Client: A leucine on a strand, in a site otherwise crowded with lysines, stands out on my target, an archaeal DUF211 domain-containing protein. My binder is a 66-residue minibinder that meets it with two helices.

Target sequence: MAKILKIVLDILKPSEKLSSSDLVSMLVDVKGTDIVDLKVDEVDKKVETVSVVIEGSDLDLQKIQDVIAKSGASLHSIDQIKAKGNQENV

Starting binder: QNEEDREIMAILRKIRLAIGLIINIIRIIRRGADSEEDIEIIRDYIETIIDLIIEIIEQLRRRRQQ

A model of the two together, with the target as the first chain:
């Protein structure tokens, strides 16, 4: 099974009810996640667009999507996925 | 004209977030939303959706004043 090392996400979030630091904290707590880097791209009244880079040794994309869904944010797109192959599996 | 495009894009972003939150509510319900935490999350999402709709309506009202 391939291991996902890096994903880049475009996320829409409410400006007031979900802070960027809370979102980062929720994401970095997912097992297999080492680093979460969040950059605010657009600030409108009530809505912010953020770019999130997540790095780790074996990222759990489904769990990451579930955390985003429960946070009050909405995943707009997955802009990049970087994975490592494993030839040990036949 | 650039300002009008910015306003339209801001409205579209609000709509897109509202739809995303509705989808998230459906996901929570399909997983068996029985806990008090799940109910609180759904309530928070509904409040956020209402706030977004109110802001969209306010933006449309401001445009009529011009």
């Amino acid at each position: 099974m391939a291991k996902i090392l890096k994903i880049v996400l475009d996320i829409l979030k409410p400006s007031e009810k979900l802070s960027s630091s809370d979102l980062v904290s929720m994401l970095v707590d997912v097992k297999g996640t080492d680093i979460v880097d969040l950059k605010v791209d657009e600030v409108d009244k009530k809505v912010e667009t953020v770019s999130v880079v997540i790095e780790g040794s074996d990222l759990d994309l489904q769990k990451i999507q579930d955390v985003i869904a429960k946070s009050g944010a909405s995943l707009h797109s997955i802009d990049q996925i970087k994975a490592k192959g494993n030839q040990e599996n036949v | 004209q650039n300002e009008e495009d910015r306003e339209i894009m801001a409205i579209l972003r609000k709509i897109r977030l509202a739809i995303g939150l509705i989808i998230n509510i459906i996901r929570i319900i399909r997983r068996g939303a029985d806990s008090e935490e799940d109910i609180e999350i759904i309530r928070d999402y509904i409040e956020t959706i209402i706030d977004l709709i109110i802001e969209i309506i306010e933006q449309l009202r401001r445009r009529r004043q011009q």

Consultant: That is the target's Leu12, and the binder's first helix lies across it. Every structure and outcome here is a prediction, with no affinity measurement behind it. Each mutant is compared with the incumbent, the best design so far.

Client: Is binding preserved, improved or reduced following R31Q?

Consultant: Improved, in the prediction, so this mutant becomes the incumbent. On the first helix, Arg31 forms a salt bridge with target Asp66 but sits near the like charge of target Lys70. Glutamine only grazes both, while binder Ile28 and Asp38 now engage Lys70. Relieving the repulsion probably outweighs losing the bridge.

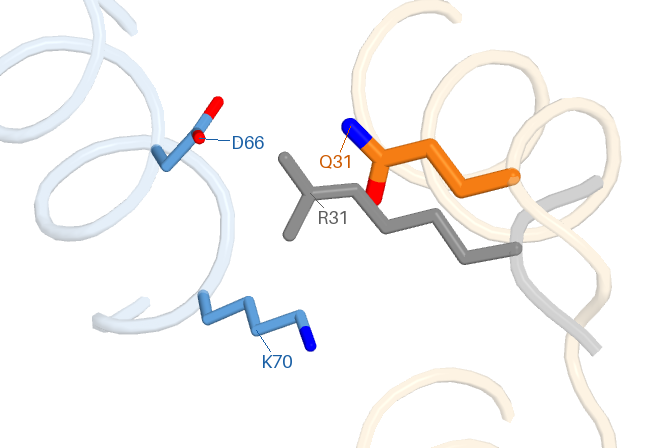
R31Q beside target Asp66 and Lys70, with the old side chain gray, the new one orange and target residues blue. In every panel, a dashed line is a polar contact in that particular model; the text goes by what most predictions agree on, which may be fewer bonds.

Client: Could you say whether D51E is a favorable swap?

Consultant: It is predicted to be neutral, so the incumbent stays. On the second helix, glutamate makes a salt bridge to target Lys17, which aspartate scarcely reaches in this model. Some packing against target Glu42, Asp44 and Lys45 disappears, perhaps offsetting that gain.

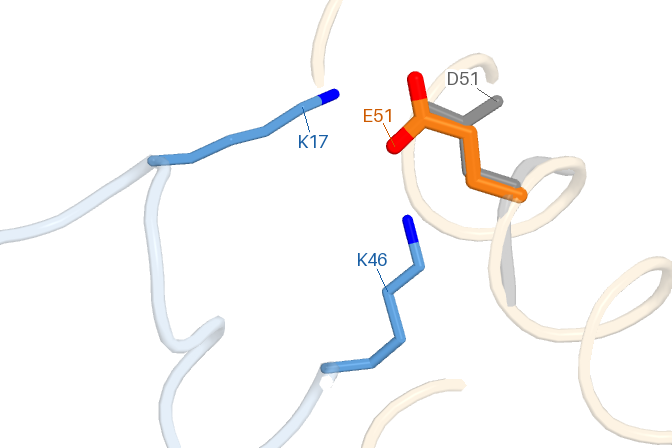
D51E with target Lys17 and Lys46.

Client: True or false: relative to the incumbent, A10G would favor binding.

Consultant: False; computed binding is essentially unaffected. Ala10, on the first helix, rests against target Asp44, and glycine all but loses that contact. The methyl group seems to contribute little, though it stays.

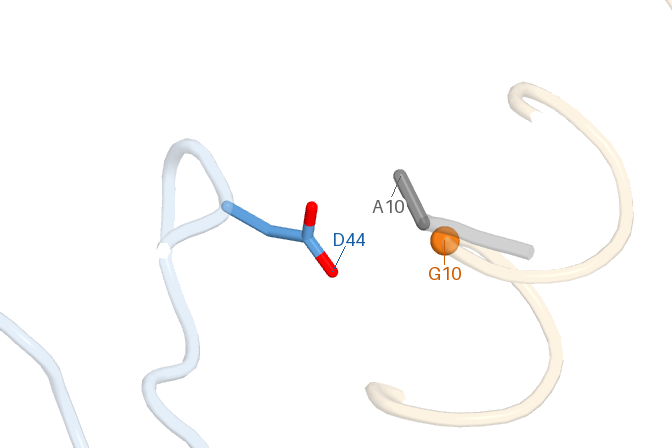
A10G next to target Asp44.

Client: How does R16L change binding?

Consultant: It boosts predicted binding and is carried forward. Both side chains lie against target His76 from the first helix, and binder Tyr45 gains packing with target Ala69. Leucine plausibly suits this spot because it keeps the contact without bringing positive charge to a lysine-rich surface.

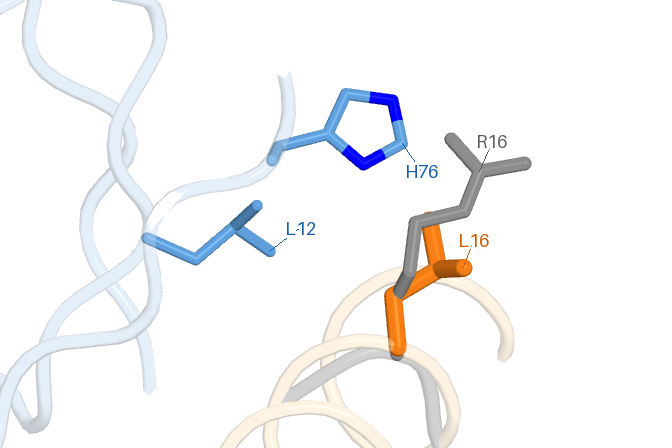
R16L with target Leu12 and His76.

Client: Would R13K strengthen the binder's grip?

Consultant: No, the modelled grip weakens sharply, and the swap is dropped. Arg13 extends from the first helix across target Leu12, Glu42 and Val47 and forms a salt bridge with target Asp44. Lysine keeps Leu12 and pairs with Glu42, but gives up Val47 and Asp44. Positive charge alone appears insufficient; arginine's reach and broad, flat tip probably matter.

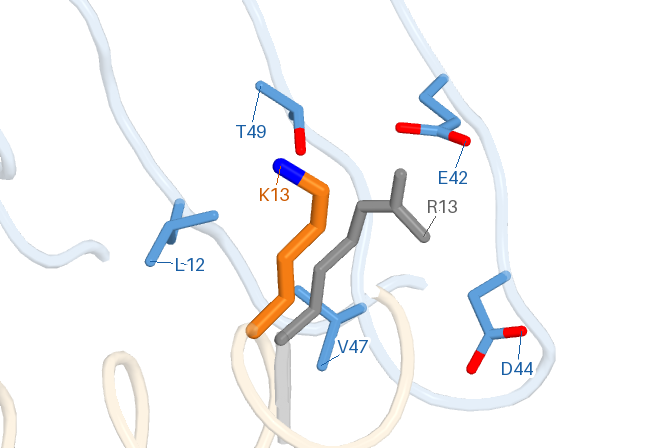
R13K among target Leu12, Glu42, Asp44, Val47 and Thr49.

Client: True or false: G20N would cost the binder some binding.

Consultant: True, a great deal of predicted binding is lost, so Gly20 stays. This first-helix glycine just brushes target Ser74. Asparagine presses against that serine, while binder Arg13 loses its bridge to target Asp44, and binder Leu16 and Leu17 leave target His76 and Leu12, respectively. Despite new contacts elsewhere, I infer that the added bulk unseats the helix.

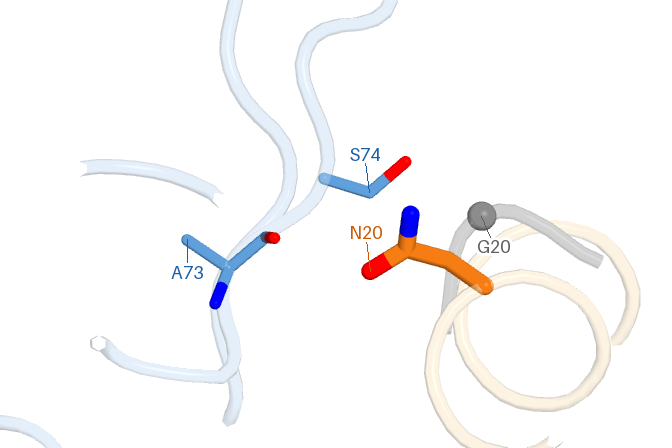
G20N beside target Ala73 and Ser74.

Client: Does R13F preserve, improve or reduce binding?

Consultant: It reduces computed binding, and Arg13 remains. Phenylalanine covers target Leu12, Glu42 and Val47 and adds Thr49, but cannot pair with Asp44. Binder Lys14 takes over that bridge, while a contact with target His76 and a bridge to target Lys45 vanish. Since lysine fares worse still, position 13 seems to need broad packing together with charge.

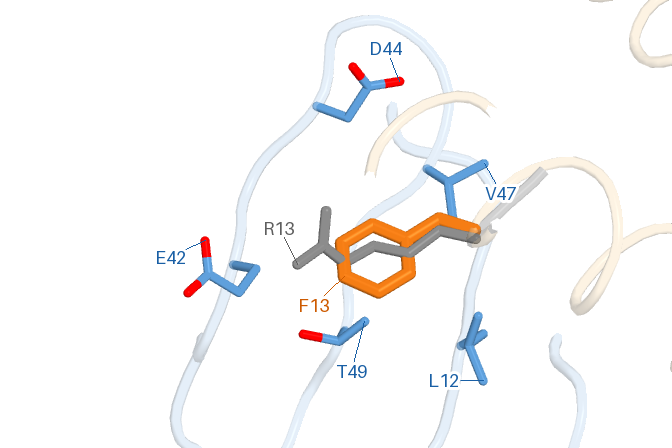
R13F among target Leu12, Glu42, Asp44, Val47 and Thr49.

Client: Is E55D a favorable change for binding?

Consultant: Neither favorable nor harmful, by prediction, so it is set aside. Glu55, on the second helix, lies along target Lys45 and Lys46 and forms a salt bridge with Lys45. The shorter aspartate keeps only the Lys46 contact, which suggests that this bridge is dispensable.

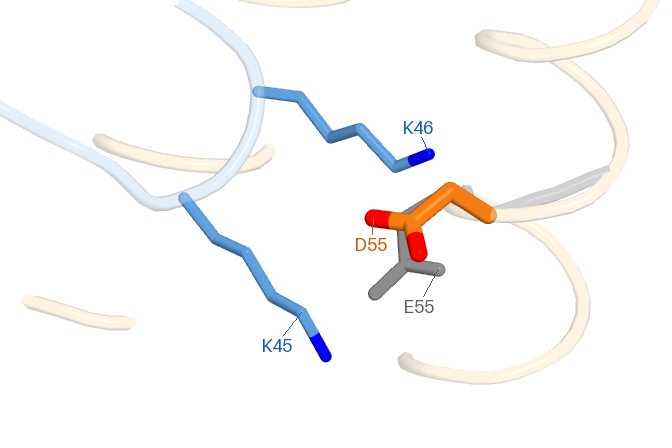
E55D with target Lys45 and Lys46.

Client: True or false: D44S, at the binder's own Asp44, would favor binding.

Consultant: False; expected binding is about the same, and the incumbent stands. Aspartate and serine alike only skim target Lys17 from the second helix, so there seems little to gain or lose.

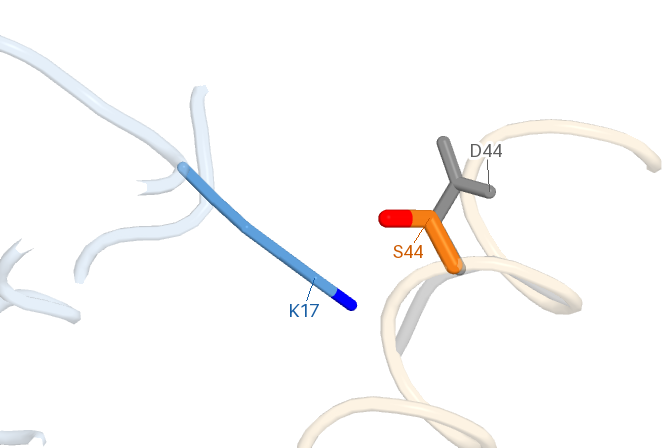
Binder swap D44S near target Lys17.

Client: Briefly, what does K14M do to binding?

Consultant: It boosts modelled binding, giving a new incumbent. Methionine on the first helix lies against target Lys46 and Val47, just as lysine does, so the contacts alone don't explain the gain. A likely reason is that an uncharged, greasy chain suits the valine and avoids repelling the target's lysines.

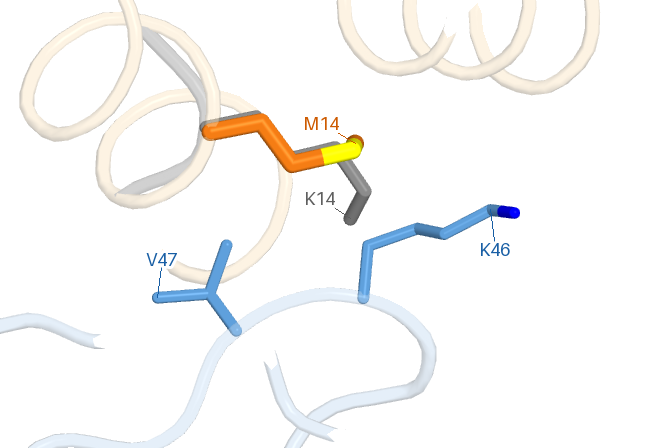
K14M against target Lys46 and Val47.

Client: Would I39K tighten the binder's hold?

Consultant: No, predicted binding stays roughly where it is, and Ile39 is kept. Neither side chain at this second-helix position makes lasting contact with the target.

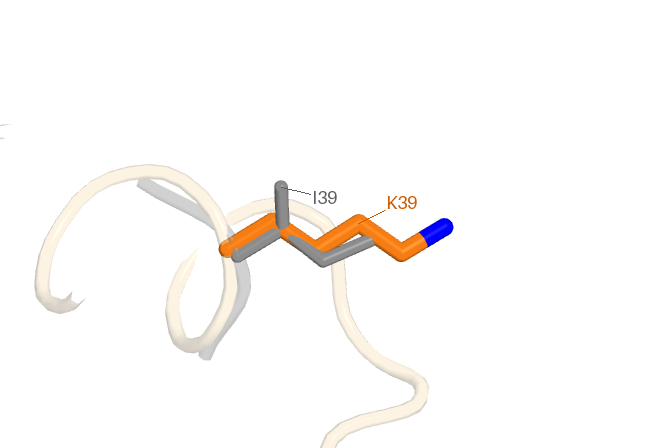
I39K, with no target residue near enough to draw.

Client: True or false: E55D, now alongside binder Met14, would cost some binding.

Consultant: False; computed binding is retained, though the swap is again not adopted. Aspartate trades glutamate's packing and its bridge to target Lys45 for a bridge to target Lys46. The neighboring lysines apparently accommodate either acid.

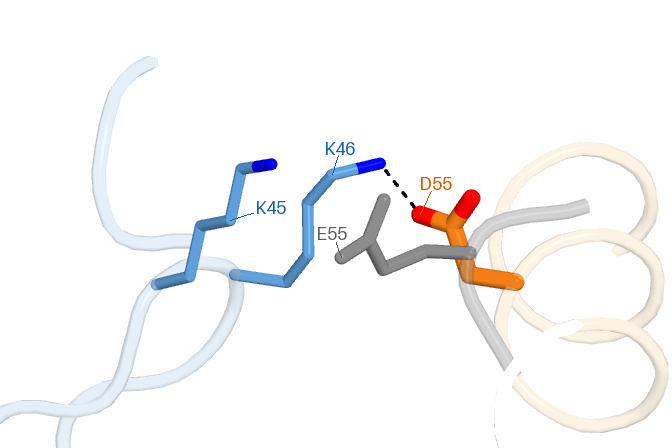
E55D beside target Lys45 and Lys46.

Client: Following D51N, is binding preserved, improved or reduced?

Consultant: Preserved, in the prediction, and the incumbent is unchanged. Here binder Asp51 forms a salt bridge with target Lys17. Neutral asparagine makes no stable contact, and binder Thr48 also loses its hydrogen bond to that lysine. Together with D51E, this suggests that Lys17 contributes little.

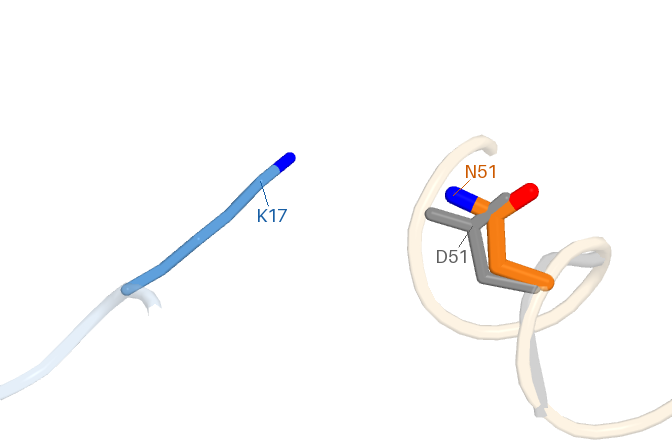
D51N near target Lys17.

Client: Could you say whether I28V is favorable?

Consultant: No, it is predicted to be unfavorable, so Ile28 stays. Both residues touch target Lys70 from the first helix, and the mutant even adds salt bridges to target Lys17 and Lys46, so the contacts don't account for the loss. Possibly valine, a carbon smaller, covers the hydrocarbon stem of Lys70 less well.

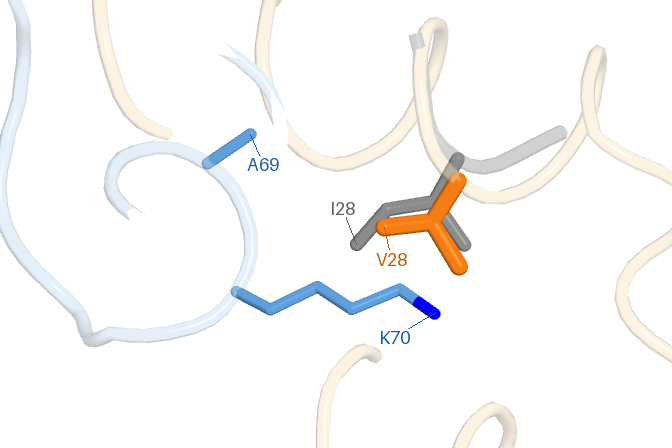
I28V with target Ala69 and Lys70.

Client: True or false: A10R would favor binding over the incumbent.

Consultant: False; modelled binding hardly moves, and Ala10 stays. Arginine leans on target Asp44 as alanine does, without forming a salt bridge, and binder Arg13 slips off target Val47. Placing opposite charges near each other does not ensure that they pair.

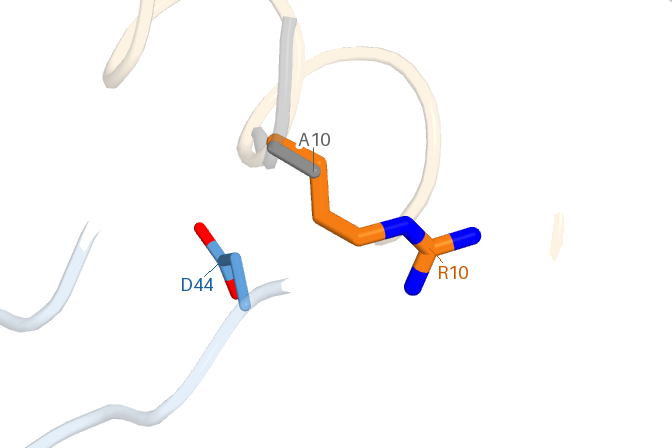
A10R next to target Asp44.

Client: In short, how does L16F change binding?

Consultant: It leaves predicted binding as is, so Leu16 remains. Phenylalanine meets target His76 just as leucine does. That fits the idea that this position benefits from an uncharged, hydrophobic side chain, with nothing extra from a ring.

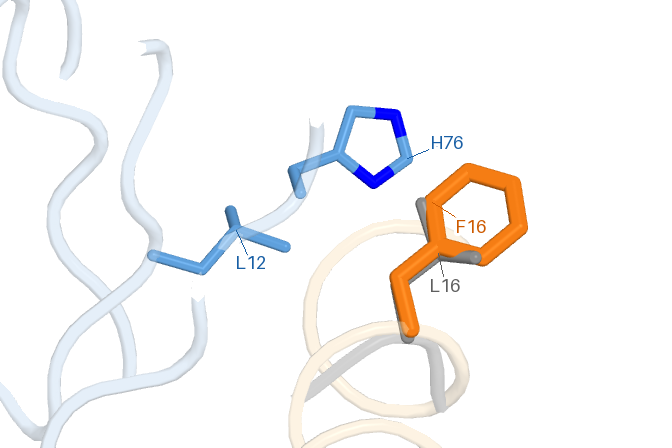
L16F with target Leu12 and His76.

Client: Would N24Q strengthen the grip on the target?

Consultant: No, it weakens the computed grip and is dropped. Asn24, on the first helix, hydrogen-bonds to the backbone of target Ala69 and Ala73. Glutamine still touches Ala69 but loses those bonds; binder Arg27 also lets go of target Gln65 and Asp66, and binder Arg13 of target Val47. The extra carbon probably carries the amide past backbone partners that cannot easily move to meet it.

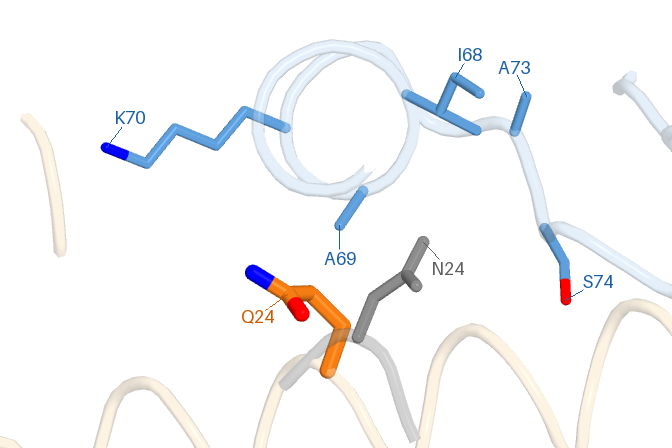
N24Q among target Ile68, Ala69, Lys70, Ala73 and Ser74.

Client: Which design comes out best overall?

Consultant: The one carrying R31Q, R16L and K14M. It is predicted to bind far better than the start, with a confidently modelled interface in which binder Gln31 hydrogen-bonds to target Asp66.

Final binder: QNEEDREIMAILRMILLAIGLIINIIRIIRQGADSEEDIEIIRDYIETIIDLIIEIIEQLRRRRQQ

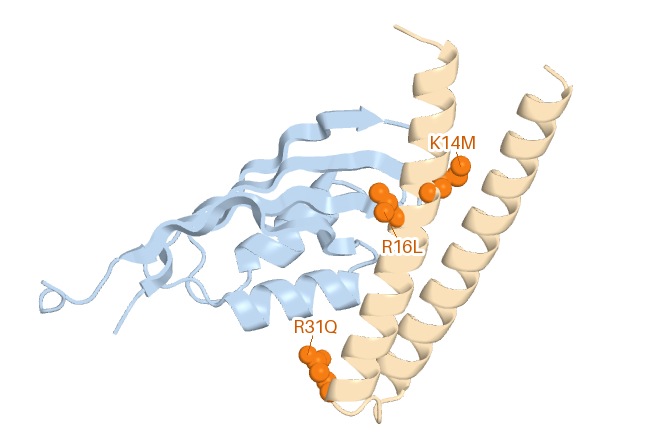
The final complex, with the target pale blue, the binder pale orange and side chains that differ from the start as orange spheres.

Client: So what does this target want from a binder?

Consultant: The predictions favor a closely seated first helix. That means arginine at 13, spanning target Leu12 and Val47 and pairing with Glu42 and Asp44; glycine at 20, leaving room by target Ser74; asparagine at 24, bonding to the target backbone; and isoleucine at 28, against target Lys70. Binder Leu17 over target Leu12 and binder Tyr45 along the backbone near target Gly72 also sit in the interface, though no swap tests them.

They also favor shedding positive charge near this lysine-rich face, with methionine at 14, leucine or phenylalanine at 16, and glutamine at 31. Binder positions 10, 39, 44, 51 and 55 tolerate the swaps tried, and peripheral salt bridges appear to matter little. The changes they disfavor are lysine or phenylalanine at 13, added bulk at 20, a longer amide at 24 and a smaller side chain at 28.